Editing a minibinder against trehalose-6-phosphate hydrolase

The target is trehalose-6-phosphate hydrolase from Lactobacillaceae, or possibly one domain of it.

Target sequence: MNDNFETINATAALADDNSVFYHYQKLIQLRHDLDLITTGHYELIDPADDQVYAYKRIGDDQELLIINNFTDQYLERDYPVPADAQLLISNYQDDLGLKLRPYEAKTYLYNR

Starting minibinder sequence: MSKEEKERLVIALLMIMLDFYFNFGDSEEFEKKYKKQLKPFADLMKGLKKDPKAFKKALKKMHPNLSDEDLDEIAKEVRKLMLEILSQ

Modelled complex:
């Protein structure tokens, strides 16, 4: 494997927050660093919703709230997101809360 | 779809499929409870394990209005990256 390829690839990923490679690496890191991502109990929010797929991963002391807009539409939802929730990962560079943009996918972490 | 939209959908699919990966081994009761709501993702995970054609078919069910060309591109990238993640 060419060492120049690995160096160039890593640099490009760090310069482009929307890159697939950047998010791929972050997902691997979160899987290793946060047990809740691998062990949390699932709970669906609004299971009848066929546009926005939202669910929780529930641990003893913390929860994840995962929100996915699988449409090309601008949508708004009304889920309770704690004020102290931390945005762990998002495929957009900023956070508009529950005003969801096309294909927006993000994960919040917060204390129970 | 624009390049940005394709990338966002690839990332969204990686995020949700990785989340579901860790529950399917221990979650037969969860899958039965939410069978209708989870079927698109269950089909993606089954297709991922089976072959590229099965994976694309599952993705087409989720996004029937995408062009065949966009579906090919997205399915190929998601399948490649998921298999790399799961092999680690």
């Amino acid at each position: 494997m060419n060492d120049n390829f690995e160096t160039i690839n890593a640099t490009a990923a760090l310069a482009d927050d929307n890159s697939v490679f950047y998010h791929y690496q972050k997902l691997i890191q979160l899987r290793h660093d946060l047990d809740l991502i691998t062990t949390g109990h699932y709970e669906l929010i609004d299971p009848a919703d066929d546009q926005v797929y939202a669910y929780k991963r529930i641990g003893d002391d913390q929860e994840l709230l995962i929100i996915n807009n699988f449409t090309d539409q601008y949508l708004e939802r009304d889920y309770p997101v704690p004020a102290d929730a931390q945005l762990l990962i998002s495929n957009y560079q900023d956070d508009l809360g529950l005003k969801l943009r096309p294909y927006e996918a993000k994960t919040y972490l917060y204390n129970r | 779809m624009s390049k940005e939209e394709k990338e966002r959908l690839v990332i969204a699919l990686l995020m949700i499929m990785l989340d579901f990966y860790f529950n399917f081994g221990d979650s037969e009761e969860f899958e039965k409870k939410y069978k209708k709501q989870l079927k698109p993702f269950a089909d993606l995970m089954k297709g991922l394990k089976k072959d590229p054609k099965a994976f694309k078919k599952a993705l087409k069910k989720m996004h029937p209005n995408l062009s065949d060309e966009d579906l090919d591109e997205i399915a190929k990238e998601v399948r490649k990256l998921m298999l790399e993640i799961l092999s680690q």

All structures, and all verdicts on whether an edit strengthens, weakens or maintains binding, are computed rather than measured.

1. D19M is predicted to be harmful. In the starting design, Asp19 on the binder's first helix forms a salt bridge with target Arg57 and hydrogen bonds with target Tyr55 and, through its backbone, Tyr42. Methionine lies against target Tyr42, Tyr53 and Tyr55 but makes none of these bonds, which suggests that nonpolar contact cannot replace a well-partnered carboxylate. The starting design remains the template, the best design so far and the one to which the next edit is applied.

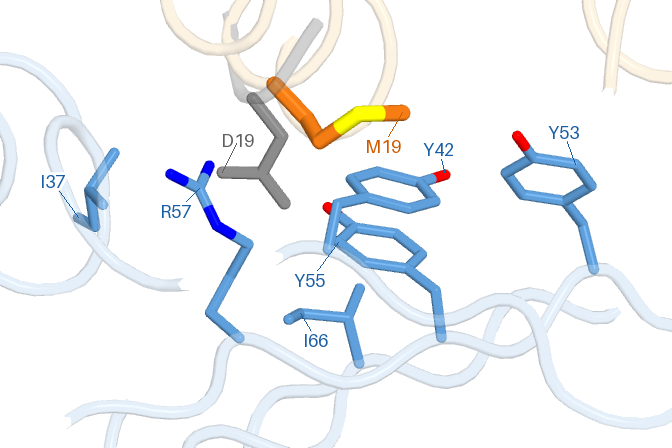
D19M is shown with the old side chain in gray, the new one in orange, and target residues including Tyr42, Tyr53, Tyr55 and Arg57 in blue. Throughout, dashed lines are the polar contacts of just the one model drawn; a bond that most other predictions lack is treated as absent in the text.

2. The R8D edit is predicted to be very harmful. Arg8, on the binder's first helix, rests against target Asn91 and Tyr92 and donates a hydrogen bond to the Asn91 backbone. Aspartate still bonds to Asn91 through its own main chain, but loses the side-chain bond and the Tyr92 contact. Shorter reach and reversed charge may both contribute, and the edit is dropped.

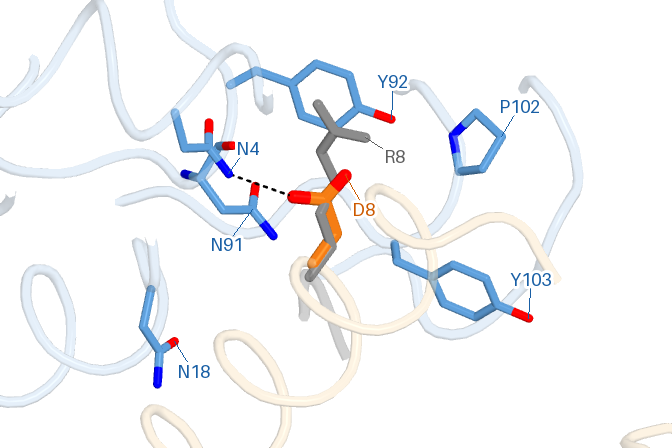
R8D is shown with target Asn91, Tyr92, Pro102 and Tyr103.

3. N23Q is predicted to be harmless, with no gain over the template, which stays as it is. Asn23 on the binder's first helix touches target Tyr42, and glutamine does the same. The site appears to accommodate an amide one methylene longer without making use of the extra reach.

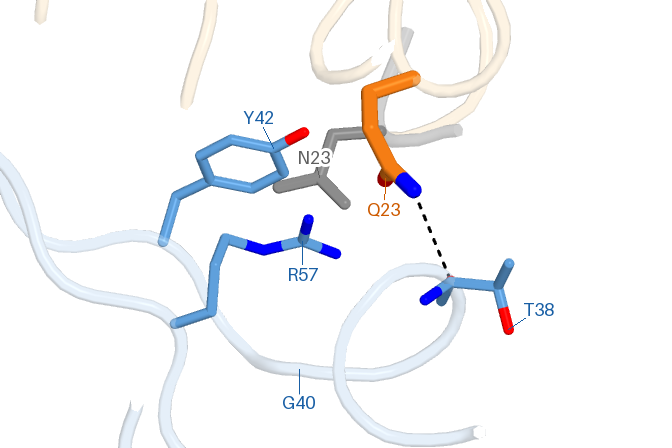
N23Q is shown with target Thr38, Tyr42 and Arg57.

4. For F22Y, the prediction is a harmless change. Phe22 on the binder's first helix lies against target Arg31 and Thr38. Tyrosine preserves these contacts and adds a hydrogen bond to Arg31. Such a bond may do little more than replace bonds to water, which would explain the lack of benefit. The template keeps phenylalanine.

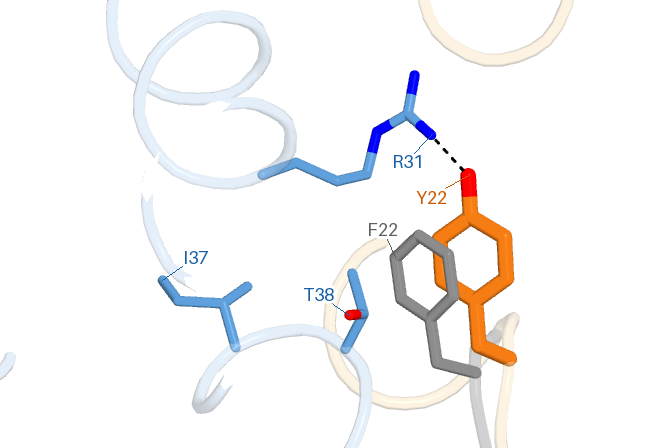
F22Y is shown with target Arg31, Ile37 and Thr38.

5. I16K is predicted to be harmful and is set aside. Ile16, on the binder's first helix, sits against the rings of target Tyr55 and Phe70. Lysine retains those neighbors and reaches target Tyr42 with a hydrogen bond. The cost of drawing a charged group out of water and into aromatic surroundings probably outweighs that bond.

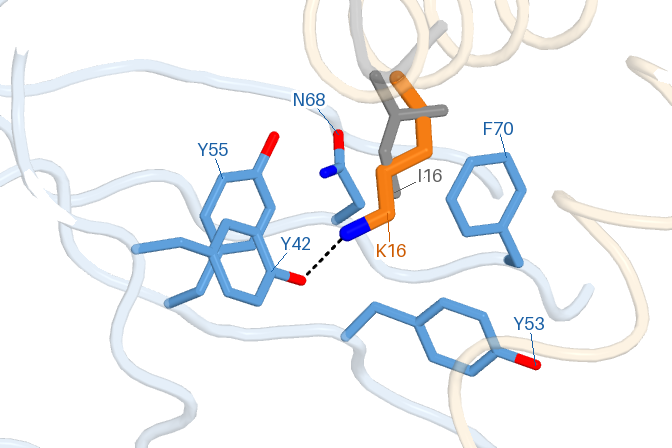
I16K is shown with target Tyr42, Tyr55 and Phe70.

6. L81Y is predicted to be helpful, and this mutant becomes the template. Leu81 on the binder's fourth helix touches only target Tyr24, whereas tyrosine spreads across target Val20, Phe21 and Tyr24. The broad ring plausibly covers this hydrophobic patch more fully. Gains on the first helix may also contribute: binder Met15 meets target Ile66, binder Ile16 meets target Asn68, and binder Asp19 adds a salt bridge to target Arg31.

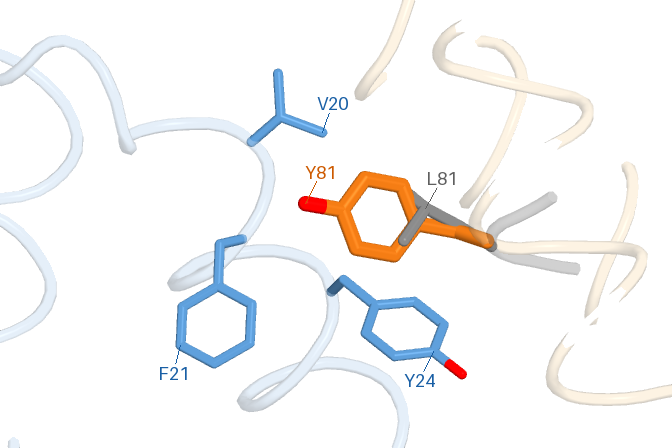
L81Y is shown with target Val20, Phe21 and Tyr24.

7. With I11F, the predicted effect is harmful. Ile11 on the binder's first helix fits among target Val20, His23 and Asn91. Phenylalanine gives up Val20 and extends to target Leu27, Ile89 and Ala105. Elsewhere, binder Asp19 loses its backbone bond to target Tyr42, and binder Tyr34 and Gln37 part from target Pro47. The larger ring seems to win local contact at the expense of the wider fit, so isoleucine stays.

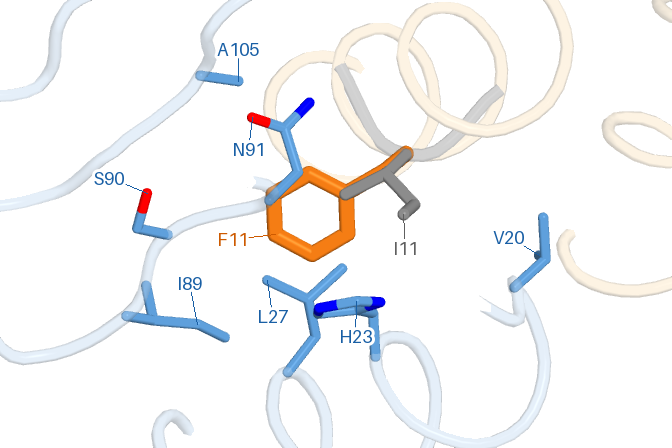
I11F is shown with target Val20, His23, Leu27, Ile89, Asn91 and Ala105.

8. I11L is also predicted to be harmful and is not retained. Leucine touches target Val20, His23 and Asn91 just as isoleucine does, although binder Met15 loses contact with target Ile66. The contacts explain little here. Since the side chains are isomers, the position may depend on the beta-branched shape of isoleucine as well as on its size.

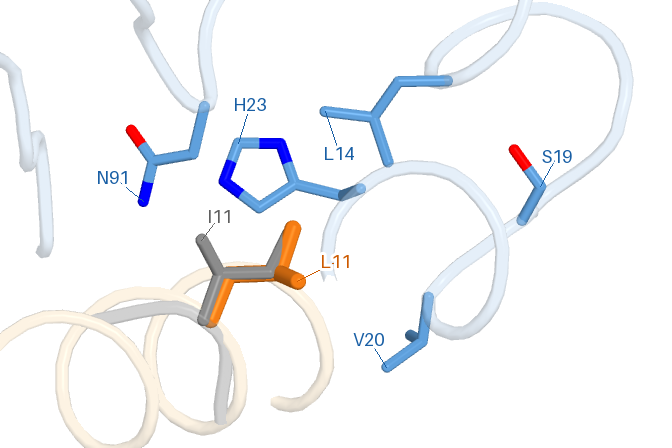
I11L is shown with target Val20, His23 and Asn91.

9. The I16N edit is predicted to be helpful and joins L81Y in the template. Binder Ile16 by now touches target Tyr53, Tyr55, Asn68 and Phe70. Asparagine keeps only Tyr53 among the rings but forms a hydrogen bond with Asn68. Binder Asn23 also gains a bond to the backbone of target Ile37, while some contacts lapse, including that of binder Leu13 with target Phe70. Unlike lysine, a short neutral amide can probably satisfy a polar partner here without burying a charge.

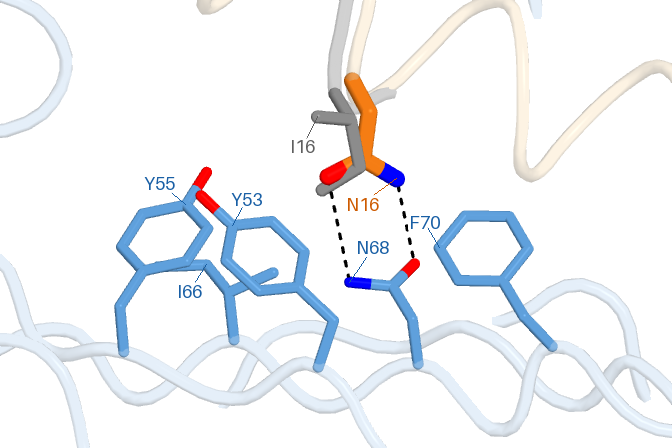
I16N is shown with target Tyr53, Tyr55, Asn68 and Phe70.

10. A12R is predicted to be severely harmful. The methyl group of Ala12, on the binder's first helix, rests against target Phe70. Arginine reaches target Asn68 and Ala105 as well, but the binder moves on the target: its Leu9, Asn16 and Leu18 lose contact with target Phe70, Tyr53 and Ile28, respectively. There appears to be too little room for a long, charged side chain, and the template keeps alanine.

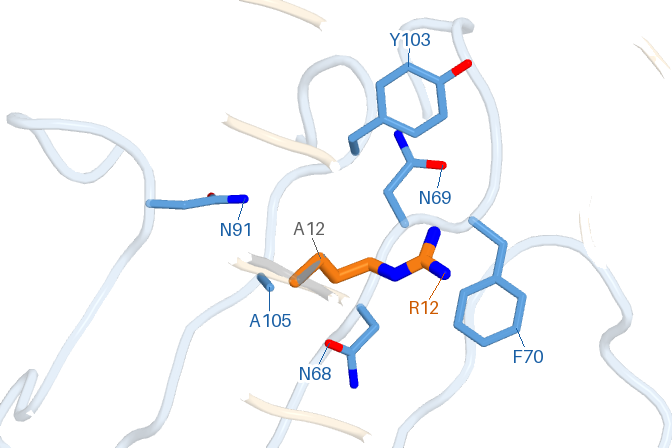
A12R is shown with target Asn68, Phe70 and Ala105.

11. E7S is predicted to be harmless. Glu7, early in the binder's first helix, leans on target Val20, which serine only grazes. The glutamate has no salt bridge or hydrogen bond to the target, so shortening it and removing its charge apparently sacrifices little. As nothing is gained either, the template is unchanged.

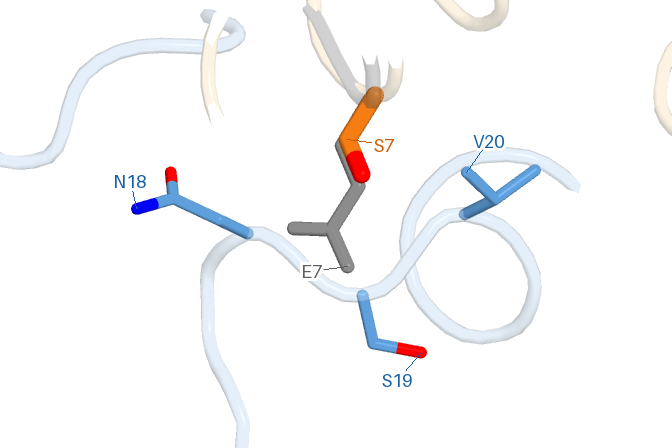
E7S is shown with target Asn18, Ser19 and Val20.

12. For L14K, a harmful effect is predicted, and the edit is dropped. Leu14 on the binder's first helix only brushes target Val20, Tyr24 and Leu27. Lysine finds no lasting partner, and the binder settles differently: its Glu7 and Val10 leave target Val20, and its Ile11 leaves target His23. New contacts, including a bond from binder Asn23 to target Arg57, do not compensate. A charge beside this hydrophobic patch is a likely cause.

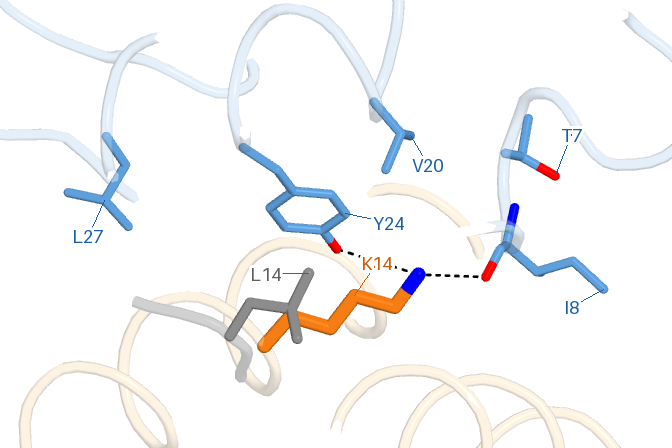
L14K is shown with target Val20, Tyr24 and Leu27.

13. L14R is likewise predicted to be harmful. Arginine makes only glancing contact with target Val20, and the binder is again displaced, with its Glu7, Val10 and Ile11 all losing that valine. Taken with the lysine mutant, this suggests that a long cationic side chain disturbs the seating of the first helix, even at a position with little direct contact. Leucine is retained.

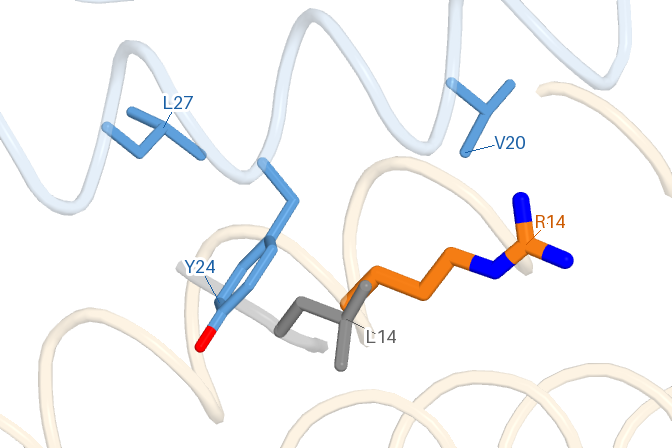
L14R is shown with target Val20, Tyr24 and Leu27.

14. The Y34H edit is predicted to be harmless, though it brings no advantage and is not carried forward. Tyr34 on the binder's second helix lies against target Tyr42 and Leu44, and histidine keeps both partners, so a smaller ring seems sufficient. The salt bridge between binder Asp19 and target Arg31 disappears as Asp19 comes to rest against target Tyr55, with no evident net cost.

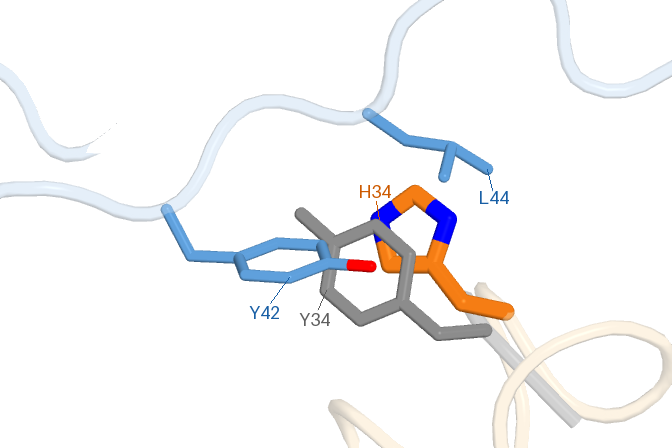
Y34H is shown with target Tyr42 and Leu44.

15. N16Y is predicted to be harmful. Tyrosine contacts target Tyr53, Tyr55 and Phe70 but forfeits the hydrogen bond from binder Asn16 to target Asn68. Binder Asp19 also loses its salt bridge to target Arg31, although Y34H tolerates that loss. Of the residues tried at position 16, only asparagine hydrogen bonds to Asn68, which suggests that this compact polar match is worth more than broad contact with the rings. It stays in the template.

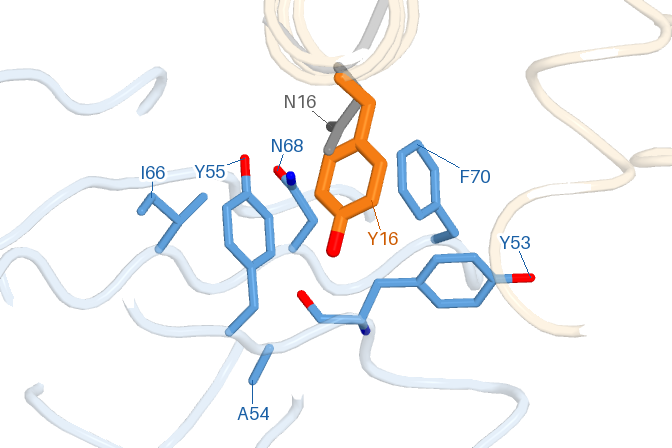
N16Y is shown with target Tyr53, Tyr55, Asn68 and Phe70.

16. With F24Y, the predicted effect is harmless. Phe24 on the binder's first helix touches target Tyr42, while its tyrosine replacement has no persistent contact with the target. Neighboring binder Asn23 also loses its bond to the backbone of target Ile37 and its contact with target Arg57. The contacts do not explain why these losses cost so little, unless they are peripheral. The template is unchanged.

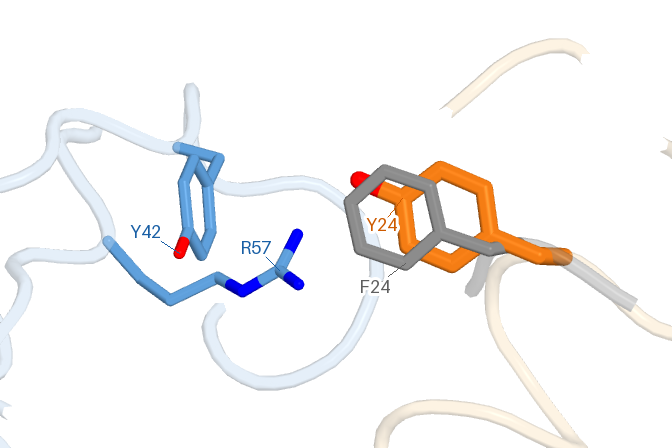
F24Y is shown with target Tyr42 and Arg57.

17. E5L is predicted to be harmless but no improvement, so it is not adopted. Glu5, near the start of the binder's first helix, lies against target Tyr103. Leucine merely skims target Tyr92, Pro102 and Tyr103. The negative charge seems dispensable, and a hydrophobic replacement apparently finds no snug site among these rings.

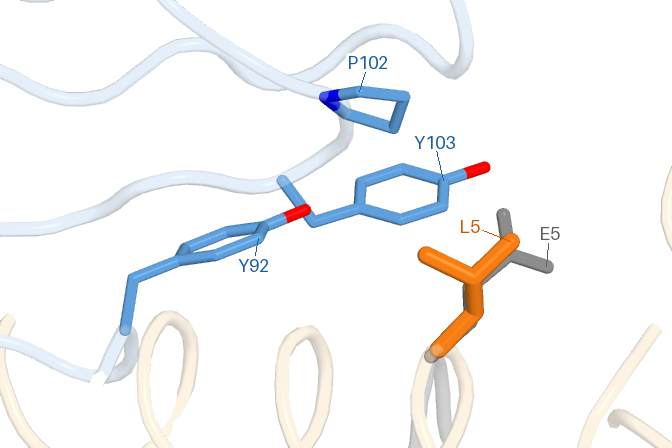
E5L is shown with target Tyr92, Pro102 and Tyr103.

18. E5D, too, is predicted to be harmless. Aspartate preserves the charge of binder Glu5 and its contact with target Tyr103 on a shorter side chain. Together with the leucine mutant, it points to a permissive position at the edge of the interface. The template keeps glutamate.

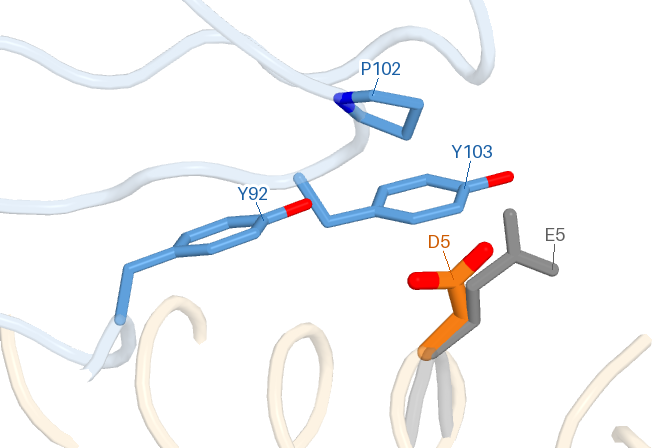
E5D is shown with target Tyr92, Pro102 and Tyr103.

The best design overall is the I16N/L81Y mutant. It is predicted to be a large improvement on the starting design, and its interface is modelled with confidence.

Final sequence: MSKEEKERLVIALLMNMLDFYFNFGDSEEFEKKYKKQLKPFADLMKGLKKDPKAFKKALKKMHPNLSDEDLDEIAKEVRKYMLEILSQ

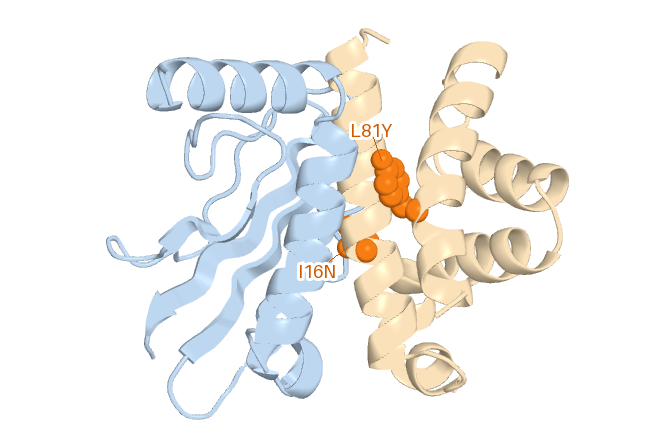
The whole final complex is shown with the target in pale blue, the binder in pale orange, and the side chains of I16N/L81Y as orange spheres.

Against this target, the predictions favor a binder whose first helix carries most of the interface and presents well-matched polar groups. These are arginine at position 8 for target Asn91 and Tyr92, a short neutral amide at position 16 for target Asn68, and a carboxylate at position 19 for target Tyr55 and Arg57. Between them, the preferred side chains are nonpolar and closely fitted: isoleucine at 11, alanine at 12 and leucine at 14. On the fourth helix, the predictions favor tyrosine at position 81, where it covers target Val20, Phe21 and Tyr24.

Binder positions 5, 7, 22, 23, 24 and 34 accept the replacements tried without predicted gain. The predictions argue against long positive side chains at 12, 14 and 16, an aromatic ring at 11 or 16, and even leucine at 11, as well as against giving up the polar bonds of binder Arg8 or Asp19. Touching more target residues is not enough in itself: the favored side chains suit their partners while leaving the first helix seated.